# Designing a minibinder for a Leptospira SET domain-containing protein

The target is a SET domain-containing protein from Leptospira, possibly just one domain of it.

Target sequence: MLLVPTYISDSPIGGFGVFAGRDIRKGELIWKYHPKTVWVITDEEMNSLPQGLREMFRTYSYQTDGKWFYCSDNSKFMNHSDDPNTKEDFTRDDSDPMGQDSATRDIAMGEELTCNYKLFDENWKIKLGSVS

Starting binder sequence: NRPSSAADLDLSDPADRARAETDELLYELAVAIRQGNSEEANRIIDRMPNTPEVRQKIIRMLRAAIDRGFDSAEAVLERLLRQ

Here is the predicted structure of the unmutated complex.
């Protein structure tokens, strides 16, 4: 889940995007995994959904290791960059090193938040459309 | 690419070089885990420093992955715990 204020708006990258609701400092924790905000969906569950709901989950979930991961907050709208301003942070000395993203640089209020899809989404080539 | 705290490291210092290399391997490990690539995850772990601190961070990472449904991490964790 996002730990800083954000808002959704049209993005020059494409579709909707997530934008900083305040100034964010380099190294600030932006996102942390929480089991109540990330839904794990099996292919069987996905196929049992009504068509409109299935289309929404396929669009806004990332897929890896035979499962779909749906973020219930604004983070599902975060767009891709090869030079992202958020990145997974392994320098923290807490109990959950796999579920934390920090700012890679200072981010001004109103700047779009981005991450690298290639690190966690097996469908990244299809979603980015440049390399099939 | 180094973590955001890498700007505090002096790469002329051997200890800081070792930490930077370990942080890079942790990043590669997270990618392998998210891809379900147990063989690559095992290879990456075998390249890391064999210290209690690094070992515990890897175990926490693998347990977190299992809790999130990355089922391929179970075999990686079992192999690590036998060491």
């Amino acid at each position: 889940m996002l730990l800083v204020p954000t808002y959704i708006s049209d993005s020059p990258i494409g579709g909707f995007g997530v934008f900083a609701g305040r100034d964010i400092r380099k190294g600030e924790l932006i996102w942390k995994y929480h089991p109540k905000t990330v839904w794990v969906i099996t292919d069987e569950e996905m196929n049992s959904l009504p068509q409109g709901l299935r289309e929404m989950f396929r669009t806004y979930s990332y897929q890896t290791d035979g499962k779909w991961f749906y973020c219930s907050d604004n983070s599902k709208f975060m767009n891709h960059s090869d030079d992202p301003n958020t990145k997974e942070d392994f320098t923290r000395d807490d109990s959950d090193p796999m579920g934390q993203d920090s700012a890679t640089r200072d981010i001004a209020m109103g700047e779009e938040l981005t991450c690298n899809y290639k690190l966690f989404d097996e469908n990244w080539k299809i979603k980015l459309g440049s390399v099939s | 690419n180094r973590p955001s705290s890498a700007a505090d490291l002096d790469l002329s210092d051997p200890a800081d070089r070792a930490r930077a290399e370990t942080d890079e391997l942790l990043y590669e490990l997270a990618v392998a885990i998210r891809q379900g690539n147990s063989e690559e995850a095992n290879r990456i772990i075998d390249r890391m420093p064999n210290t209690p601190e690094v070992r515990q961070k890897i175990i926490r990472m693998l347990r977190a992955a299992i809790d999130r449904g990355f089922d391929s991490a179970e075999a990686v964790l079992e192999r690590l715990l036998r060491q």

All structures and binding changes here are computed predictions, not measurements.

## Helix 1 and the loop after helix 3

Q: Binder Glu24, in helix 1, has no assignable contacts because the starting design cannot be placed reliably on the target. Is the Glu24→Thr mutant predicted to hold on as well as its parent, the best design so far?

A: Yes, about as well. Its placement is equally uncertain, so this says little about the position. Glu24 stays.

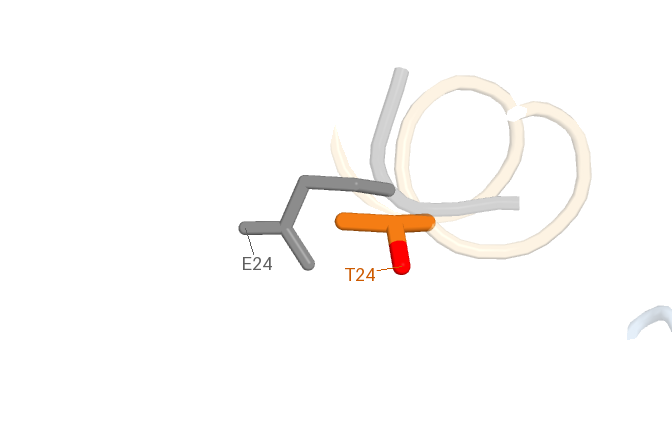
Glu24→Thr has no target residue near enough to draw; in these close-ups the old side chain is gray, the new one orange and target residues blue. The close-ups each come from a single predicted structure, whose polar contacts are dashed; the text counts only contacts that most of the models share.

Q: Binder Phe70 lies in a loop of the same unplaced parent. How does Phe70→Leu affect predicted recognition of the target?

A: Recognition improves, and this mutant becomes the parent. The binder now has a credible position, with Leu70 against target Met98. A smaller, more pliable hydrophobic side chain may fit better here, though there is no reliable earlier structure for comparison.

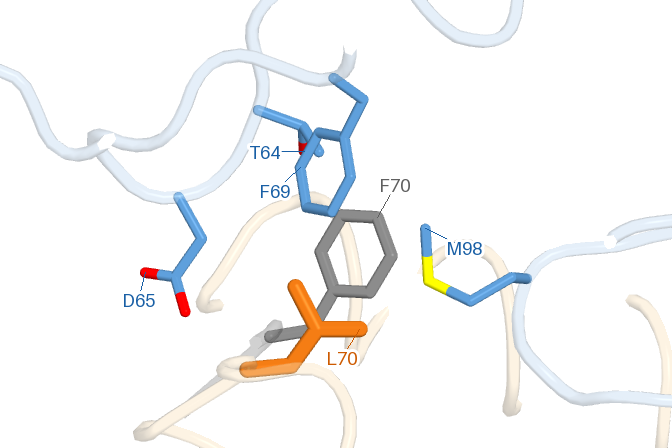
Phe70→Leu is shown with target Thr64, Asp65, Phe69 and Met98.

## The surface facing target Phe90 and Pro97

Q: Binder Ala30, in helix 1, rests against target Phe90 and Pro97. True or false: Ala30→Gln is predicted to bind less tightly than the parent.

A: True, and by a wide margin. The binder no longer has a dependable position, and Ala30 is kept. Glutamine is probably too long and polar for the space beside these nonpolar rings.

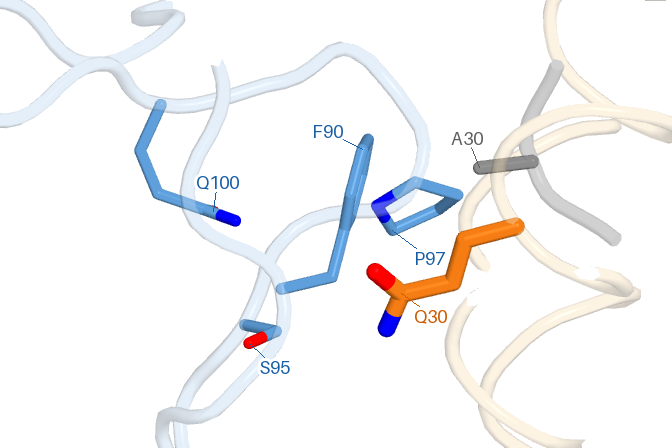
Ala30→Gln is shown with target Phe90, Ser95, Pro97 and Gln100.

Q: Binder Ala64, in helix 3, touches target Pro97. Does Ala64→Ile still hold on as well in the prediction?

A: Yes, and even better, making it the new parent. Ile64 reaches target Asp96 as well as Pro97, and the binder shifts. Binder Arg34 trades a hydrogen bond from its backbone to target Thr64 for a salt bridge with target Asp65, while binder Leu70 leaves target Met98. Both the fuller packing and the new charge pair may contribute.

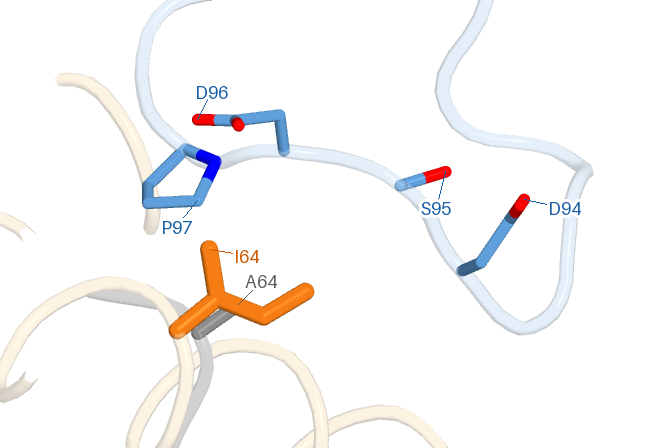
Ala64→Ile is shown with target Asp94, Ser95, Asp96 and Pro97, the old binder laid onto the new pose.

Q: Binder Ala30 still sits against target Phe90 and Pro97. What does Ala30→Ser do to predicted recognition?

A: Recognition suffers, so alanine stays. Serine touches the same rings, but binder Arg34 loses its salt bridge to target Asp65, and binder Ile64 loses target Asp96. A hydroxyl is probably ill suited to this nonpolar spot, where it may give up water without finding a partner.

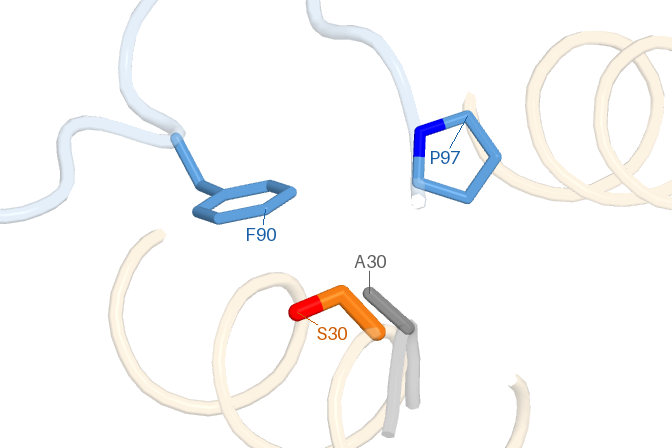
Ala30→Ser is shown with target Phe90 and Pro97.

Q: Binder Ala7, in a loop, touches target Lys26. In helix 1, Tyr27 lies against target Glu88 and Phe90, while Arg34 pairs with target Asp65, hydrogen-bonds to the Pro97 backbone and contacts Pro97 and Met98. Binder Met61, in helix 3, meets target Phe90 and Pro97. True or false: Ala7→Ile + Tyr27→Leu + Arg34→Tyr + Met61→Phe is predicted to bind less tightly.

A: True, and none is kept. The binder shifts and Ile7 has no lasting contact, while Leu27 and Phe61 keep their predecessors' partners. Tyr34 retains the Pro97 and Met98 contacts, adds target Thr64 and Phe120, and makes a backbone-to-backbone hydrogen bond with Asp65, but the salt bridge is gone. Binder Arg19 gains a salt bridge to target Asp93, and binder Ile64 loses target Asp96. Losing Arg34's charge may matter, but no single substitution can be blamed.

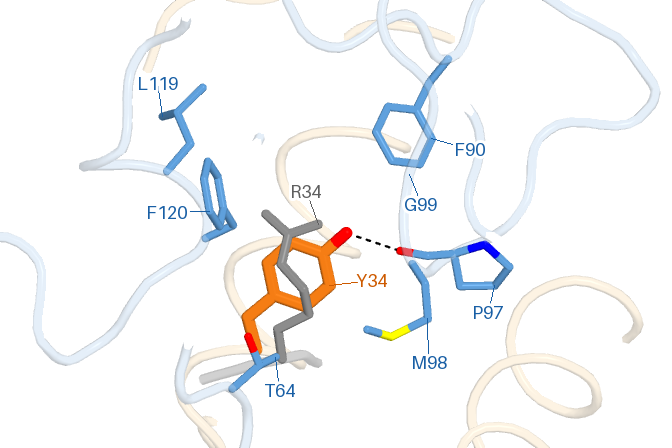
Arg34→Tyr is shown with target residues including Thr64, Pro97, Met98 and Phe120, the old binder laid onto the new pose.

Q: With binder Ala30 against target Phe90 and Pro97, is Ala30→Val predicted to hold on as well as the parent?

A: Yes, just as well, and the parent is unchanged. Valine meets both rings. Binder Leu70 gains target Pro97 and Met98, but binder Arg34 loses Met98 and its hydrogen bond to Pro97, and binder Met61 loses target Phe90. Taken with glutamine and serine, this suggests that position 30 suits a small nonpolar side chain.

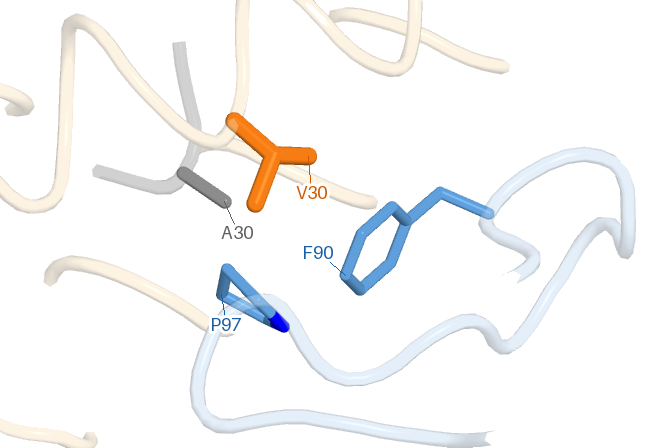
Ala30→Val is shown with target Phe90 and Pro97.

Q: Binder Ile64 lies against target Asp96 and Pro97. How does predicted recognition respond to Ile64→Met?

A: It suffers, and Ile64 stays. Methionine touches the same residues, yet the salt bridge from binder Arg34 to target Asp65 disappears. Since that bridge arrived with isoleucine, its stiff, branched shape may seat the binder better than short alanine or flexible methionine.

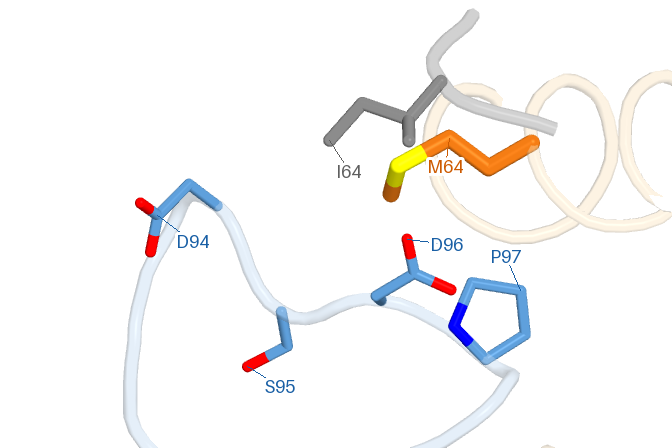
Ile64→Met is shown with target Asp94, Ser95, Asp96 and Pro97.

## Helix 1, from target Asp65 to Thr91

Q: Binder Arg34 forms a salt bridge with target Asp65, hydrogen-bonds to the Pro97 backbone and leans on Pro97 and Met98. True or false: Arg34→Met is predicted to bind less tightly.

A: True, far less tightly, and it is discarded. The mutant cannot be docked with any certainty. Methionine resembles arginine's nonpolar stem but lacks its charged, hydrogen-bonding tip, which is probably what anchors the helix.

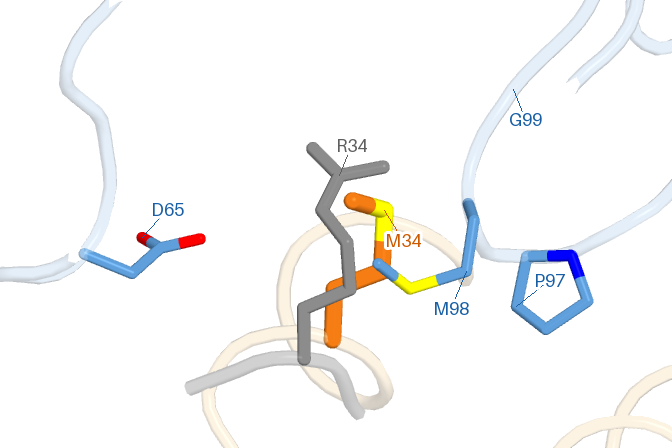
Arg34→Met is shown with target Asp65, Pro97, Met98 and Gly99, the mutant laid onto the parent's pose.

Q: Binder Arg34 again links target Asp65, Pro97 and Met98. Is Arg34→Val expected to hold on as well?

A: No, it holds on less well, so arginine stays. The binder shifts, with Val34 touching target Pro97, Met98 and Phe120 and its backbone hydrogen-bonding to target Thr64. Binder Lys57 gains a salt bridge to target Asp94, but binder Asp23 leaves target Thr91 and approaches that same negative charge. The new contacts apparently cannot replace arginine's polar ones, though they do not clearly explain why valine fares better than methionine.

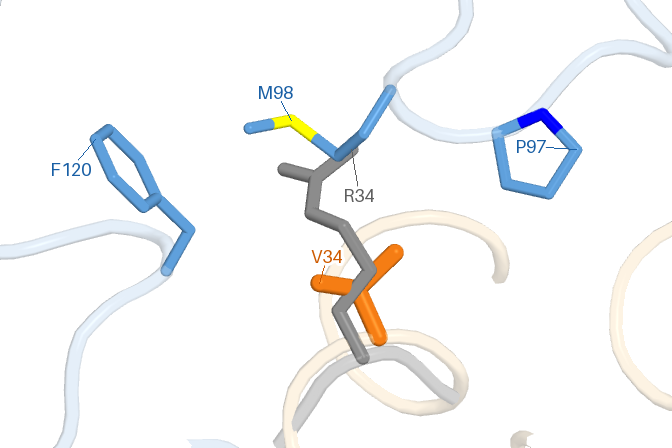
Arg34→Val is shown with target Pro97, Met98 and Phe120, the old binder laid onto the new pose.

Q: Binder Tyr27 lies against target Glu88, in a strand, and Phe90. What effect does Tyr27→His have on predicted recognition?

A: Recognition improves, and His27 is carried forward. It keeps Phe90 but no longer touches Glu88 in this model. The smaller ring may sit more comfortably here, although the contacts alone do not account for the gain.

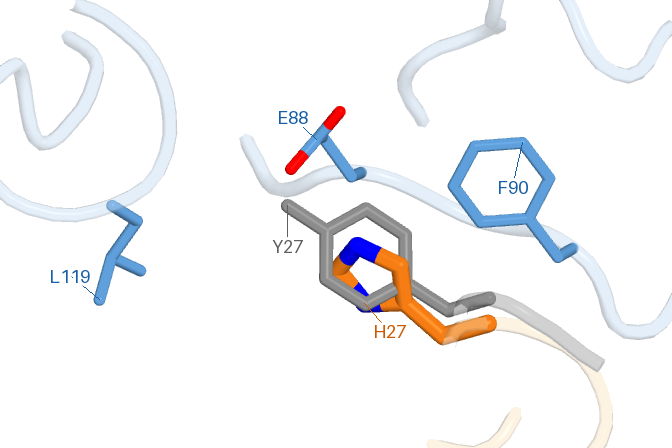
Tyr27→His is shown with target Glu88, Phe90 and Leu119.

Q: In this parent, binder Arg34 keeps its salt bridge to target Asp65 and its contacts with Pro97 and Met98. True or false: Arg34→Tyr on its own is predicted to bind less tightly.

A: True, by a large margin, and Arg34 remains. No trustworthy placement emerges. Like methionine and valine, tyrosine cannot pair a charge with Asp65, which probably contributes. It did dock in the earlier combined mutant, so the surrounding sequence seems to influence how much the loss costs.

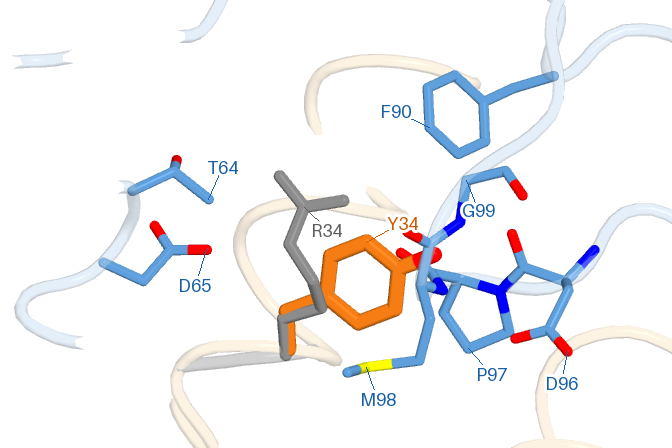
Arg34→Tyr is shown with target residues including Asp65, Pro97 and Met98, the mutant laid onto the parent's pose.

Q: Binder Asp23, in helix 1, touches target Thr91. Does Asp23→Tyr hold on as well in the model?

A: No, less well, and Asp23 is retained. Tyrosine still meets Thr91, but the binder shifts. Binder His27 gains a hydrogen bond to target Glu88, and binder Ala65 and Arg68 reach target Pro97 and Met98 respectively. Meanwhile binder Ile33 leaves Pro97, and binder Gln35 and Lys57 lose their hydrogen bonds to target Asp65 and the Thr91 backbone. The bulky ring may push the binder out of a better arrangement.

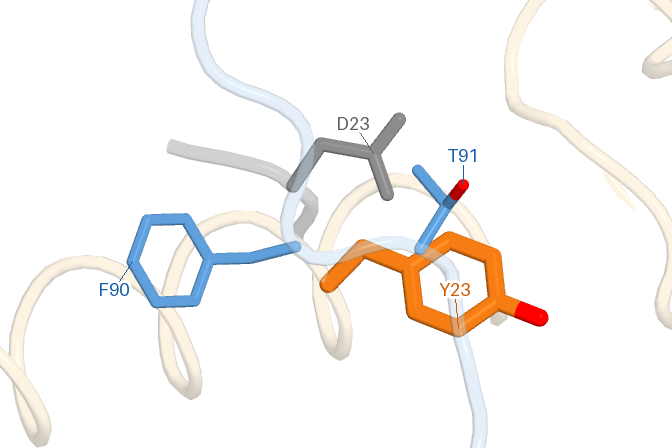
Asp23→Tyr is shown with target Phe90 and Thr91.

## The rim and the binder's supporting structure

Q: Binder Val31, in helix 1, only grazes target Asp65. Binder Glu24 in that helix, Gly36 in the next loop and Asn42 in helix 2 make no consistent target contact. How does Glu24→Asp + Val31→Lys + Gly36→Glu + Asn42→Ile affect predicted recognition?

A: Recognition improves, and all four enter the parent. Lys31 likewise only brushes Asp65, and the others still make no regular contact, while binder Arg68 gains target Met98. A positive charge near Asp65 could help, as could changes within the binder, but the contacts give no clear explanation and no substitution can take the credit.

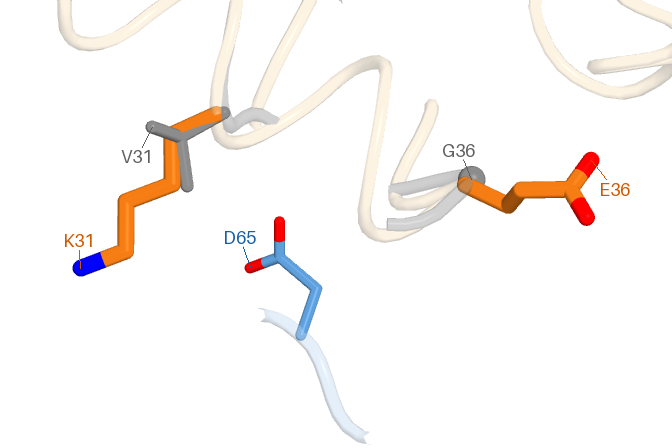
Val31→Lys and Gly36→Glu are shown with target Asp65.

Q: Binder Val76, in helix 4, has no persistent contact with the target. True or false: Val76→Ile is predicted to bind less tightly.

A: False; predicted binding is roughly equal, and Val76 stays. Ile76 is also off the interface. Binder Lys57 gains target Arg92, while binder Leu26 and Met61 lose target Phe90. So modest a change away from the target probably leaves the overall fit much the same.

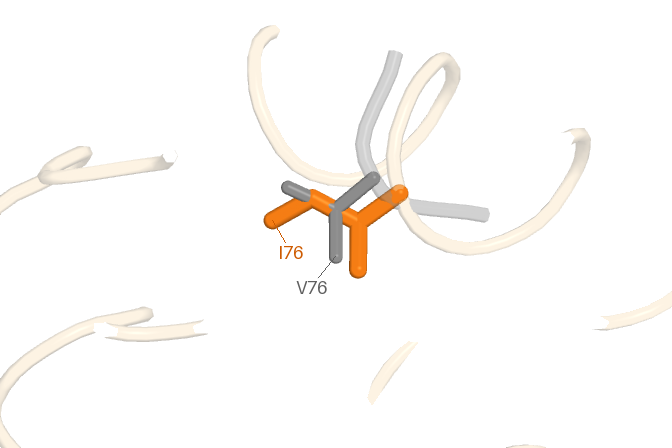
Val76→Ile has no target residue near enough to draw.

Q: Binder Ser4, in a loop, and Asp67, in helix 3, make no stable target contact. Binder Arg34 engages target Asp65, Pro97 and Met98, and binder Ile64 covers target Asp94, Asp96 and Pro97. Is Ser4→Leu + Arg34→Gly + Ile64→Ala + Asp67→Glu predicted to hold on as well?

A: No, far less well, and all are dropped. The binder has no reliable position. Earlier mutants make the loss of Arg34 and Ile64 the likeliest cause, and glycine may also loosen the helix, but these effects cannot be separated.

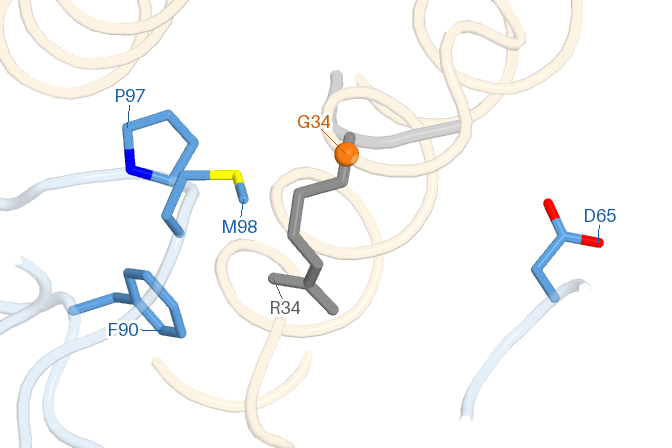
Arg34→Gly is shown with target Asp65, Phe90, Pro97 and Met98.

Q: Binder Met48 sits in a loop, without regular target contact. What happens to predicted recognition with Met48→Leu?

A: It looks essentially the same, and the parent stands. Leu48 also stays off the interface. Binder Lys57 gains target Arg92, binder Leu26 and Met61 lose target Phe90, and binder Arg68 loses target Pro35. These rearrangements appear to matter little overall.

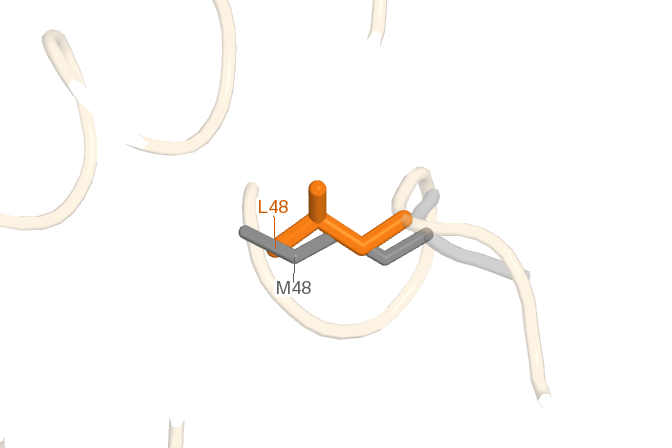
Met48→Leu has no target residue near enough to draw.

## The whole interface

The best design carries Glu24→Asp + Tyr27→His + Val31→Lys + Gly36→Glu + Asn42→Ile + Ala64→Ile + Phe70→Leu. It is predicted to bind far better than the starting design, with a well-defined interface.

Final binder sequence: NRPSSAADLDLSDPADRARAETDDLLHELAKAIRQENSEEAIRIIDRMPNTPEVRQKIIRMLRIAIDRGLDSAEAVLERLLRQ

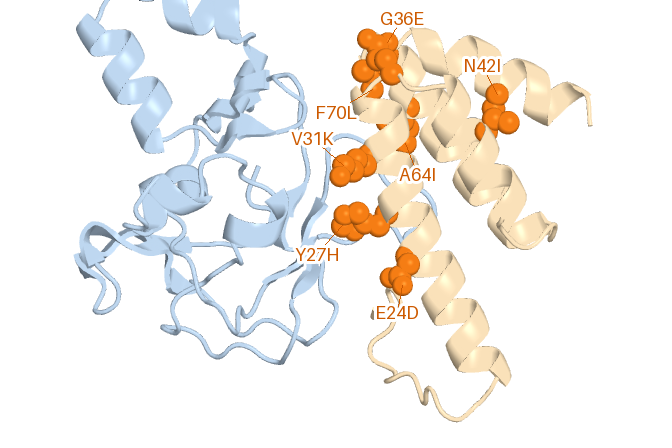
The final complex shows the target in pale blue and the binder in pale orange, with side chains that differ from the start as orange spheres.

The predictions favor a nonpolar center, built from binder helices 1 and 3, over target Phe90 and Pro97. Binder Ala30 and Met61 touch both, Leu26 and His27 meet Phe90, and Ile33 and Ile64 meet Pro97. Position 30 does best small and nonpolar, as alanine or valine. Position 64 favors branched isoleucine, which also covers target Asp94 and Asp96. Histidine is preferred to tyrosine at 27, and it touches target Glu88 in the final model. Leucine is preferred to phenylalanine at 70, although it is not a steady contact in the end.

Around that center, the predictions favor charged and polar partners, above all binder Arg34, which pairs with target Asp65 and hydrogen-bonds to the Pro97 backbone. Binder Gln35 also bonds to target Asp65, Lys57 to the target Thr91 backbone, Arg68 to target Asp96 and Asp8 to target Lys26, though these residues were never varied.

The changes to avoid, according to the predictions, are an uncharged replacement for binder Arg34, a polar side chain at 30, methionine or alanine at 64, and bulky tyrosine at 23. The conservative substitutions away from the interface, at 48 and 76, offer no predicted gain.